Researcher: The target is a DUF306 domain-containing protein: MKLSSKKLLAALSLPMLMTACASNGDDVKEITAADLQHHNWSLISVDGKAVTAEEGQALPNLEVGEKMTANGNAGCNNFFGQAELKNNQFRIEKMALTMKMCMGESMDVEQAFSQTLSDWSDMTLTKDGLVLKNDAHTLTFKLSDWK

The starting design is a 63-residue minibinder: DNNFFDKDYRYIRLQYKDKGKDGKLKIAPLKIKKSDDPEEVIELFFKLEGIEDYEVVAIYYDN

Backbone model:
Amino acid sequence: MKLSSKKLLAALSLPMLMTACASNGDDVKEITAADLQHHNWSLISVDGKAVTAEEGQALPNLEVGEKMTANGNAGCNNFFGQAELKNNQFRIEKMALTMKMCMGESMDVEQAFSQTLSDWSDMTLTKDGLVLKNDAHTLTFKLSDWK
Amino acid sequence: DNNFFDKDYRYIRLQYKDKGKDGKLKIAPLKIKKSDDPEEVIELFFKLEGIEDYEVVAIYYDN
Repeated sequence: MKLSSKKLLAALSLPMLMTACASNGDDVKEITAADLQHHNWSLISVDGKAVTAEEGQALPNLEVGEKMTANGNAGCNNFFGQAELKNNQFRIEKMALTMKMCMGESMDVEQAFSQTLSDWSDMTLTKDGLVLKNDAHTLTFKLSDWK
Repeated sequence: DNNFFDKDYRYIRLQYKDKGKDGKLKIAPLKIKKSDDPEEVIELFFKLEGIEDYEVVAIYYDN
């Protein structure tokens, strides 16, 4: 099964809860806050184009913390906000960014990053990363829980 | 290159003091959505910065 997100089966598969385990892995039917919290994802591509970090700098990233707070680097500026997850769609409410001057590729990345995350996008979550997609952009992240 | 303001965003300068630290005046320039309440965004800023004892001195709107 290649679909990583499926939101509806829960009602009938509840008995296997005791091991959530029973429902683990094969089909992420509904992405939950627990799936996102305490993880960090590095942005590796925008619209199929690889994102490269300048020497000495990390890739843009998204971190989701306790109580669904979100923060990271959008390409040039840092951002923060309140993550919201609904029907396998994701957005960051109250998203704010710092105001450093951006140049070149990082400006384009930040524009795509902030446009995608500041409103609803479709989230696909796998063991290796996540994809956020809306009508304008597709952002591909790799799981990178550093430390 | 943020010389062209995005129409959907408000550009503010948050002036504040971290009273649990050195109490010095600090400035955080922020780009926030116009549809969002700046006060709520600022609360999130302090929460994520780990600042519990603060004074908001001023909020300047650049647009």

How does it sit on the target?

Modeller: Every structure and outcome here comes from computation rather than experiment. The binder's second strand pairs with the target through a backbone hydrogen bond from K31 to target L97. Its helix lays V41, L44, F45 and L48 around target F80, while binder E40 forms a salt bridge with target K94.

Researcher: Binder K31 also rests its side chain on target L97, and F45 meets target F80. Would K31W/F45I likely compromise the binder's hold?

Modeller: Unlikely; the predicted hold stays about the same, so the starting design remains the baseline for further edits. W31 keeps the backbone bond and leans on target M99, while I45 still meets target F80. A backbone bond needs no particular side chain, which may explain some of this tolerance.

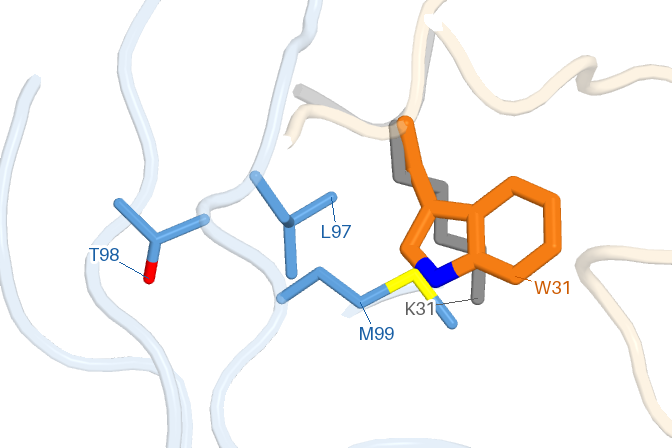
K31W beside target L97, T98 and M99, with the old side chain gray, the new one orange and target residues blue. Only one of the repeated predictions is pictured each time, with dashes for its possible hydrogen bonds; the description keeps to bonds found in a majority of the models.

Researcher: In the binder's helix, L44 lies against target F80, G81, Q82 and K94. Does K31I/L44W, which also changes the strand partner of target L97, hurt or help?

Modeller: It is predicted to hurt badly, and the variant has no reliable placement. Tryptophan may be too bulky for the leucine's space, though the two edits cannot be separated.

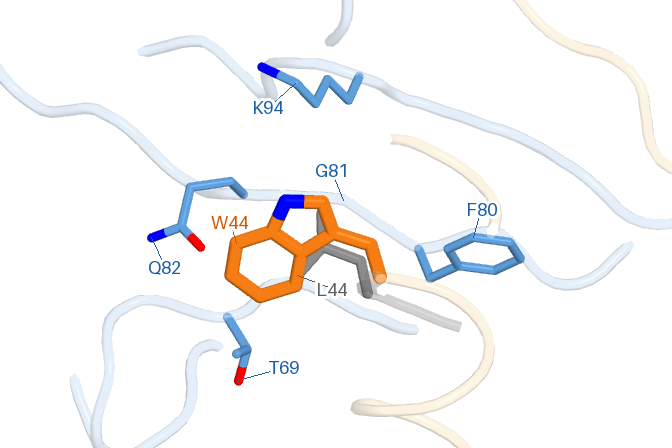
L44W with target T69, F80, G81, Q82 and K94.

Researcher: Does L44Y alone, replacing that same leucine over target F80, strengthen binding?

Modeller: No, predicted binding gets far weaker, with no dependable pose. This isolates position 44 and suggests that a large aromatic ring fits poorly against the target's strand.

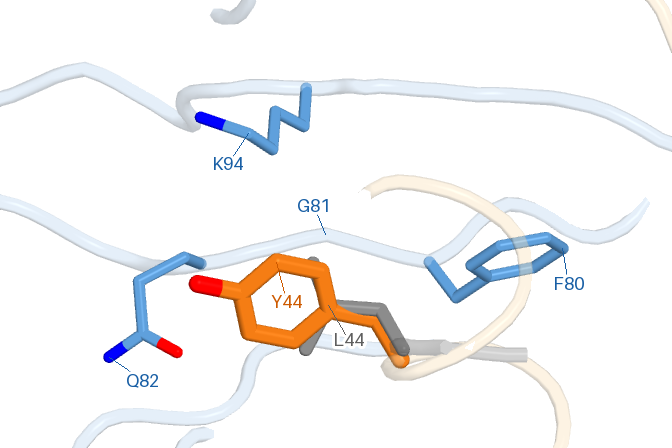
L44Y with target F80, G81, Q82 and K94.

Researcher: On the binder's second strand, K33 hydrogen-bonds to the backbone of target S118, while helix residue E40 pairs with target K94. Does K33L/E40L hold on as well as before?

Modeller: No, it is expected to hold far less well, and its position is uncertain. Leucine's side chain can make neither polar interaction, so either loss could be responsible.

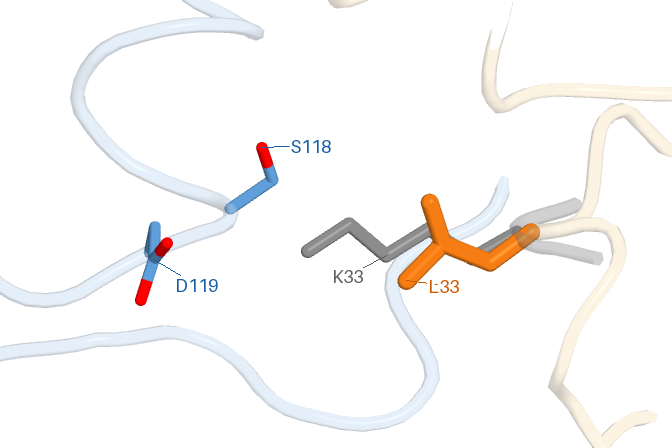
K33L near target S118 and D119, with the variant superimposed on the baseline pose.

Researcher: Were the binder to carry K31I/L44T, changing residues that touch target L97 and the F80 patch, how would it fare?

Modeller: Likely worse than the baseline, with no clear binding arrangement predicted. Threonine is shorter and more polar than leucine and may cover the patch poorly, but K31I could contribute too.

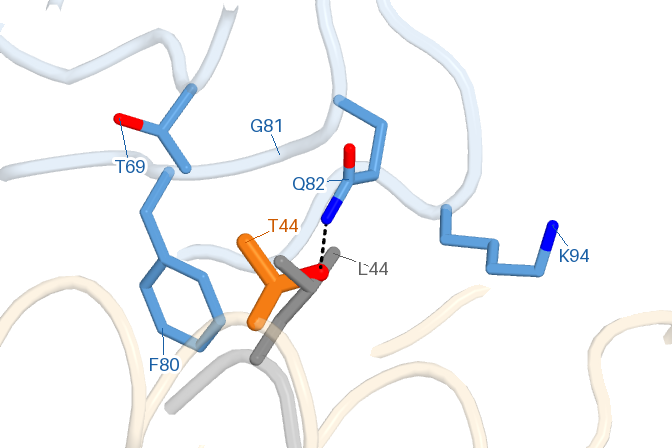
L44T among target T69, F80, G81, Q82 and K94.

Researcher: Binder loop residue G23 has no lasting target contact, strand residue P29 touches target M99, and helix residue L48 meets target T69 and F80. Does G23P/P29A/L48Q enhance binding?

Modeller: No, it sharply reduces predicted binding, leaving no trustworthy pose. A polar glutamine may suit the hydrophobic patch poorly, or proline may strain the loop; neither is isolated.

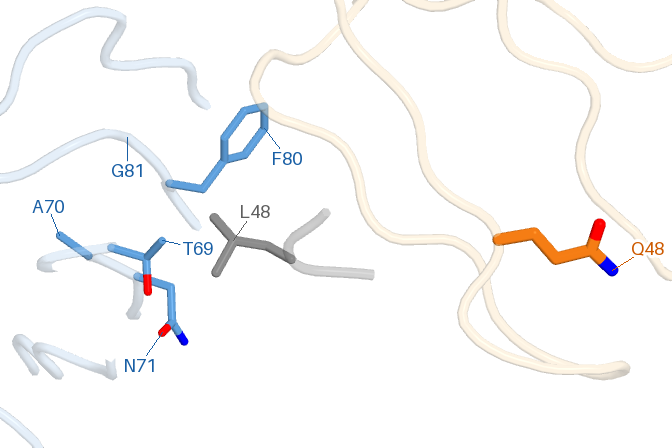
L48Q near target T69, N71 and F80, with the variant overlaid on the baseline pose.

Researcher: Would F45Q, replacing the helix phenylalanine against target F80, likely compromise the hold?

Modeller: Yes, the predicted loss is large, and the binder cannot be placed with confidence. Since isoleucine is tolerated here alongside K31W, the position probably needs hydrophobicity more than an aromatic ring.

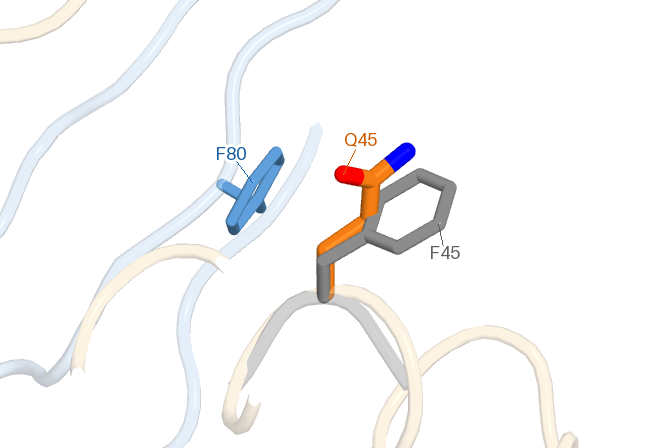
F45Q beside target F80.

Researcher: Binder P29 touches target M99, loop residue D36 touches target K94, and helix residue K47 touches target T69. Does P29D/D36S/K47S hurt or help?

Modeller: It helps in the predictions and becomes the baseline. D29 only grazes target L97, T98 and M99, S36 just brushes target K94, and S47 makes no consistent contact. Binder K31 now reaches target M99, while L44 loses target K94. These mostly lighter contacts do not explain the gain, and no single edit can take credit.

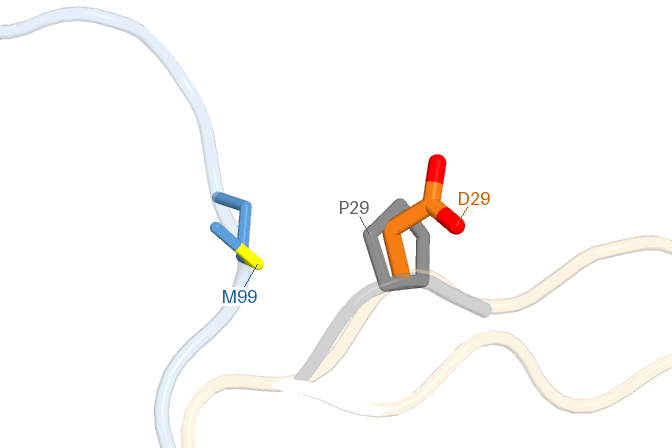
P29D beside target M99.

Researcher: Binder K31 now lies on target M99 while bonding to the backbone of target L97. Does K31L strengthen binding?

Modeller: Yes, computed binding strengthens, and K31L joins the baseline. The backbone bond persists, but no new contact appears and the packing on target M99 drops away, so the contacts leave the improvement unexplained.

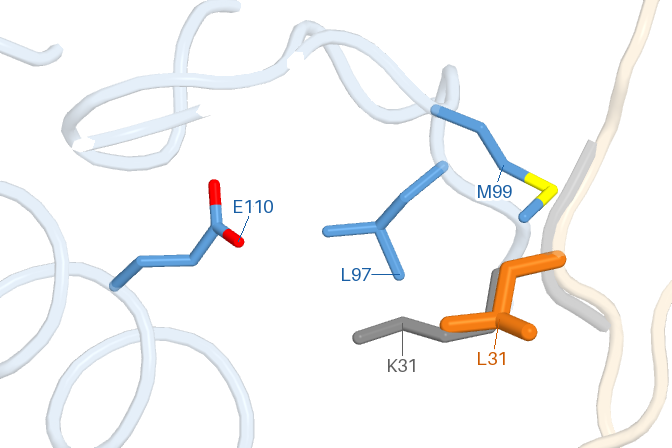
K31L with target L97, M99 and E110.

Researcher: Y9, on the binder's first strand, skims target M95, L97 and S118, and L30, on the second, contacts target F80. Does Y9R/L30K still hold on as well?

Modeller: No, the modelled hold is far weaker, with no settled pose. Burying a lysine's charge beside target F80 would plausibly be costly, although the arginine may share the blame.

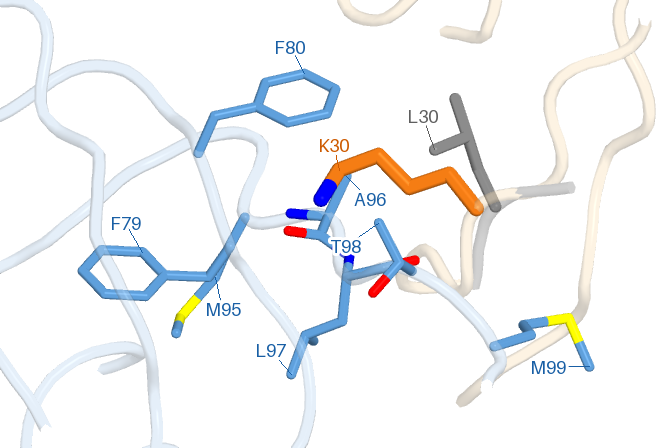
L30K near target F80, A96 and L97, with the variant superimposed on the baseline pose.

Researcher: Binder D29 lightly touches target L97 through M99, and L48 sits on target T69 and F80. How would D29G/L48V fare?

Modeller: It is predicted to be on par with the baseline, so neither edit is kept. G29 remains peripheral, V48 retains the leucine's partners and adds target N71, and binder L44 regains target K94. A smaller hydrophobic residue seems sufficient at 48.

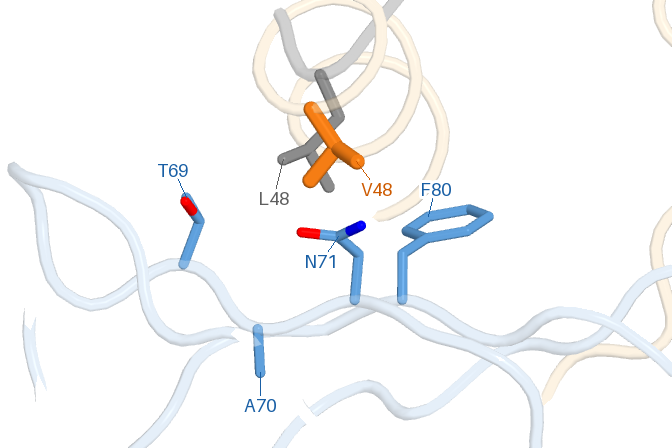
L48V with target T69, A70, N71 and F80.

Researcher: Does E40W, replacing the binder glutamate that forms a salt bridge with target K94, enhance binding?

Modeller: No, it greatly reduces predicted binding. W40 spreads across target G81, Q82 and K94, but the salt bridge is gone. Binder F5 also loses target E110, and L48 trades target T69 for N71. Broader packing apparently cannot replace a negative charge facing the lysine.

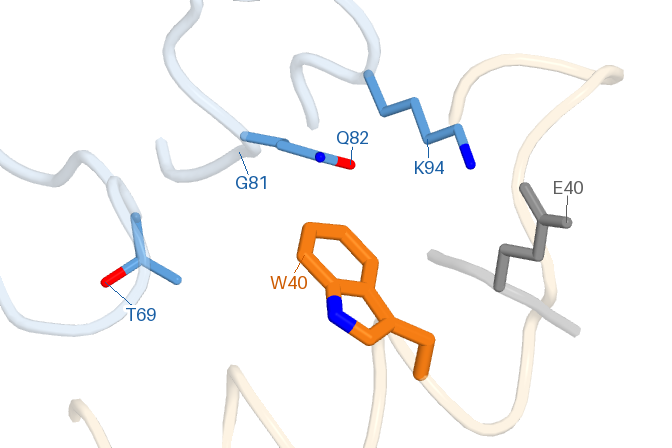
E40W with target T69, G81, Q82 and K94.

Researcher: Y11, on the binder's first strand, rests on target M99, while helix residues V41 and F45 meet target F80. Would Y11K/V41W/F45M likely compromise the hold?

Modeller: Yes, severely, according to the predictions, which give no convincing pose. Tryptophan might crowd the valine's space, and lysine might cover the target's methionine poorly, but the causes are entangled.

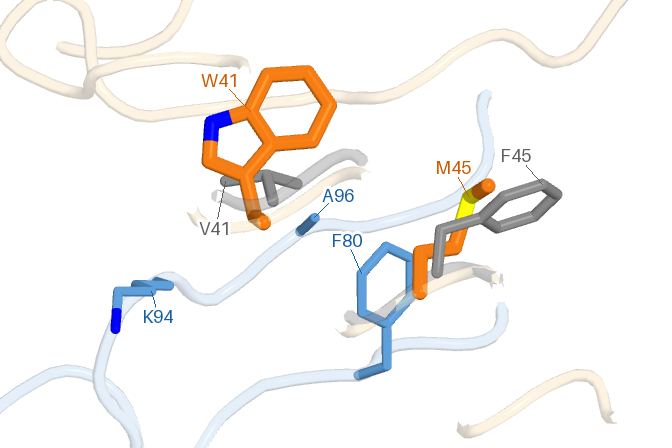
V41W/F45M near target F80, K94 and A96, with the variant overlaid on the baseline pose.

Researcher: F4, in the binder's opening loop, lies along target helix residues Q111, S114 and Q115, and binder L30 touches target F80. Does F4V/L30F hurt or help?

Modeller: It hurts predicted binding. V4 reaches only target Q111, while F30 keeps target F80 and binder I32 picks up target A96. Reduced coverage of the target helix is a plausible cause, though the larger residue at 30 may also matter.

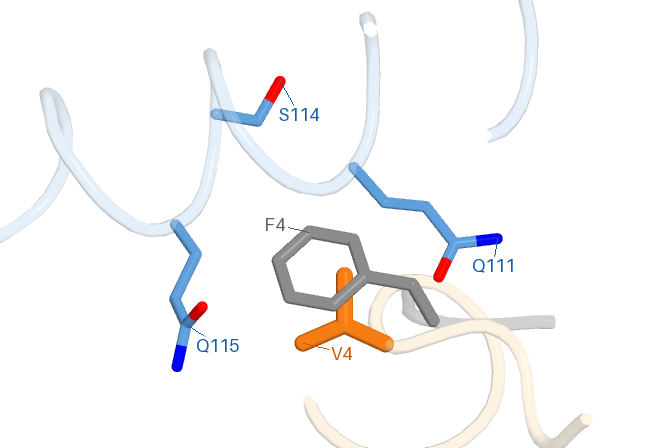
F4V against target Q111, S114 and Q115.

Researcher: In the same binder loop, F5 contacts target L97, E110 and S114, while strand residue K33 bonds to the backbone of target S118. Does F5Y/K33R strengthen binding?

Modeller: Yes, modelled binding is stronger, and this variant becomes the baseline. Y5 keeps the ring's packing and adds hydrogen bonds to target E110 and S114. R33 keeps the bond to target S118 and adds a salt bridge with target D119. Binder D1 also gains a backbone hydrogen bond to target Q111, and Y9 settles on target L97. Both edits add polar interactions while preserving existing contacts, so either could supply the benefit.

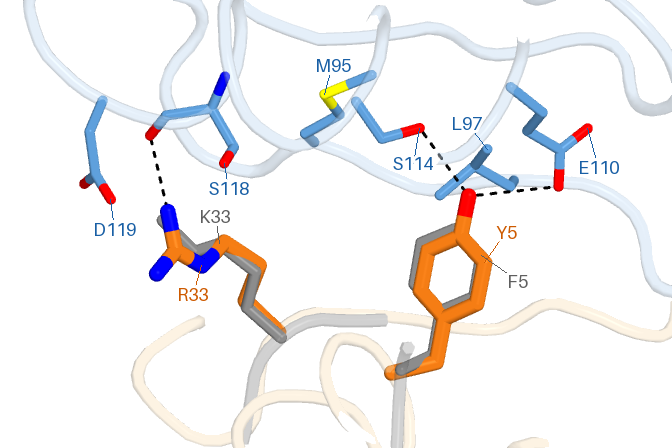
F5Y/K33R with target L97, E110, S114, S118 and D119.

Researcher: E40D shortens the binder's acidic partner for target K94. Does this variant hold on as well as before?

Modeller: Yes, about as well in the predictions, and the baseline keeps E40. D40 still touches target K94, though the salt bridge disappears, as does binder D1's bond to target Q111. Given the tryptophan result, a compact acid near the lysine may matter more than an exact bridge.

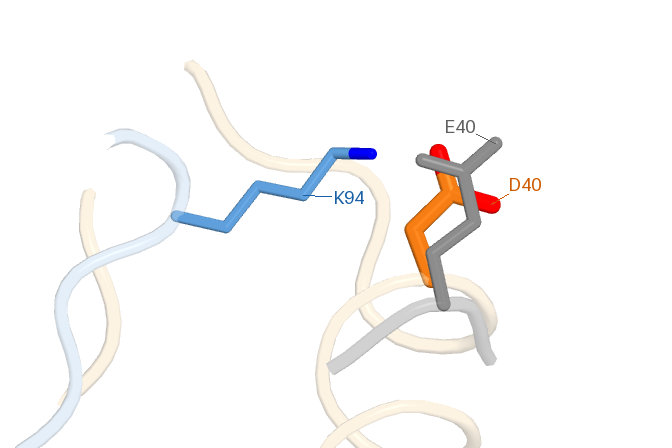
E40D beside target K94.

Researcher: Binder L44 currently covers target F80, G81 and Q82. How would E40D/L44E fare, with that same shortening opposite target K94?

Modeller: It is predicted to be far worse than the baseline. Yet D40 forms a salt bridge with target K94, and E44 touches target F80 and hydrogen-bonds to target Q82. Because E40D alone changes little, L44E is the likely cause. Stripping water from a carboxylate beside an aromatic ring probably costs more than the hydrogen bond repays.

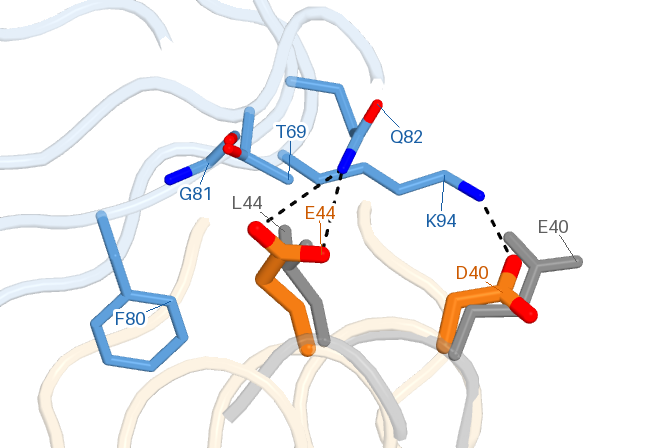
E40D/L44E with target T69, F80, G81, Q82 and K94.

Researcher: In the current baseline, binder L31 bonds to the backbone of target L97 and touches target M99, while L48 meets target T69 and F80. Does L31K/L48V enhance binding?

Modeller: Yes, predicted binding improves, and both edits enter the baseline. K31 keeps the leucine's contacts, V48 adds target N71, and L44 regains target K94, while D1 loses its bond to target Q111. The helix may fit more closely, but L48V brings no gain alongside D29G, and L31K reverses an earlier favorable edit. The effects may depend on the surrounding sequence, and neither edit earns the credit alone.

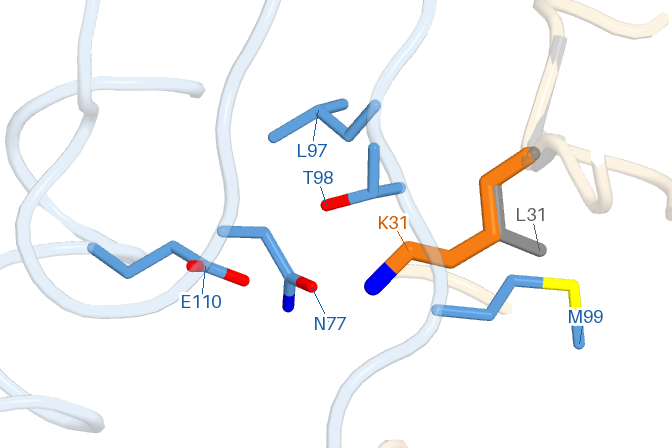
L31K with target N77, L97, T98, M99 and E110.

Researcher: Which design is best overall?

Modeller: This latest baseline, which carries F5Y/P29D/K33R/D36S/K47S/L48V and is predicted to bind far better than the start, with a confidently modelled interface. Its sequence is: DNNFYDKDYRYIRLQYKDKGKDGKLKIADLKIRKSSDPEEVIELFFSVEGIEDYEVVAIYYDN

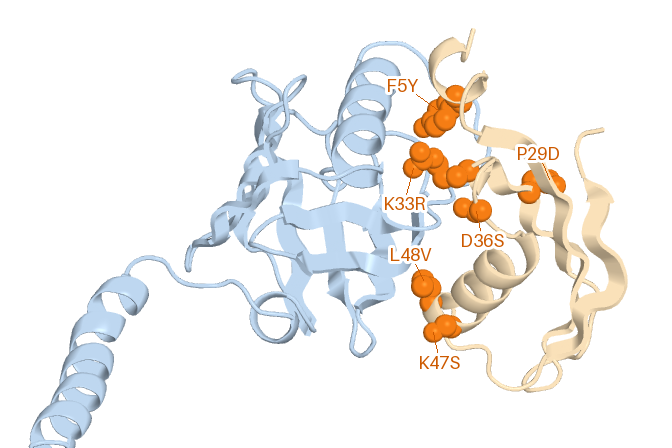
The final complex, with the target pale blue, the binder pale orange and side chains that differ from the start as orange spheres.

Researcher: What does this target want from a binder?

Modeller: The predictions favor hydrophobic side chains around target F80, supplied by binder L30, V41, L44, F45 and leucine or valine at 48. The clearest things to avoid are tyrosine or glutamate at 44 and glutamine at 45. Other bulky or polar replacements in this cluster also fare poorly, though always in company with further edits. At its edge, binder position 40 favors an acid over tryptophan opposite target K94.

Along the binder's strand, position 31 makes a backbone bond to target L97 whether it carries lysine, leucine or tryptophan, and binder Y9 and Y11 cover target L97 and M99. Toward the target helix, the predictions favor keeping the aromatic F4, together with Y5 donating and accepting hydrogen bonds near target E110 and S114, and R33 reaching the backbone of target S118, although these preferences rest on paired edits. Overall, they favor a snug, uncharged center with polar partners around its rim.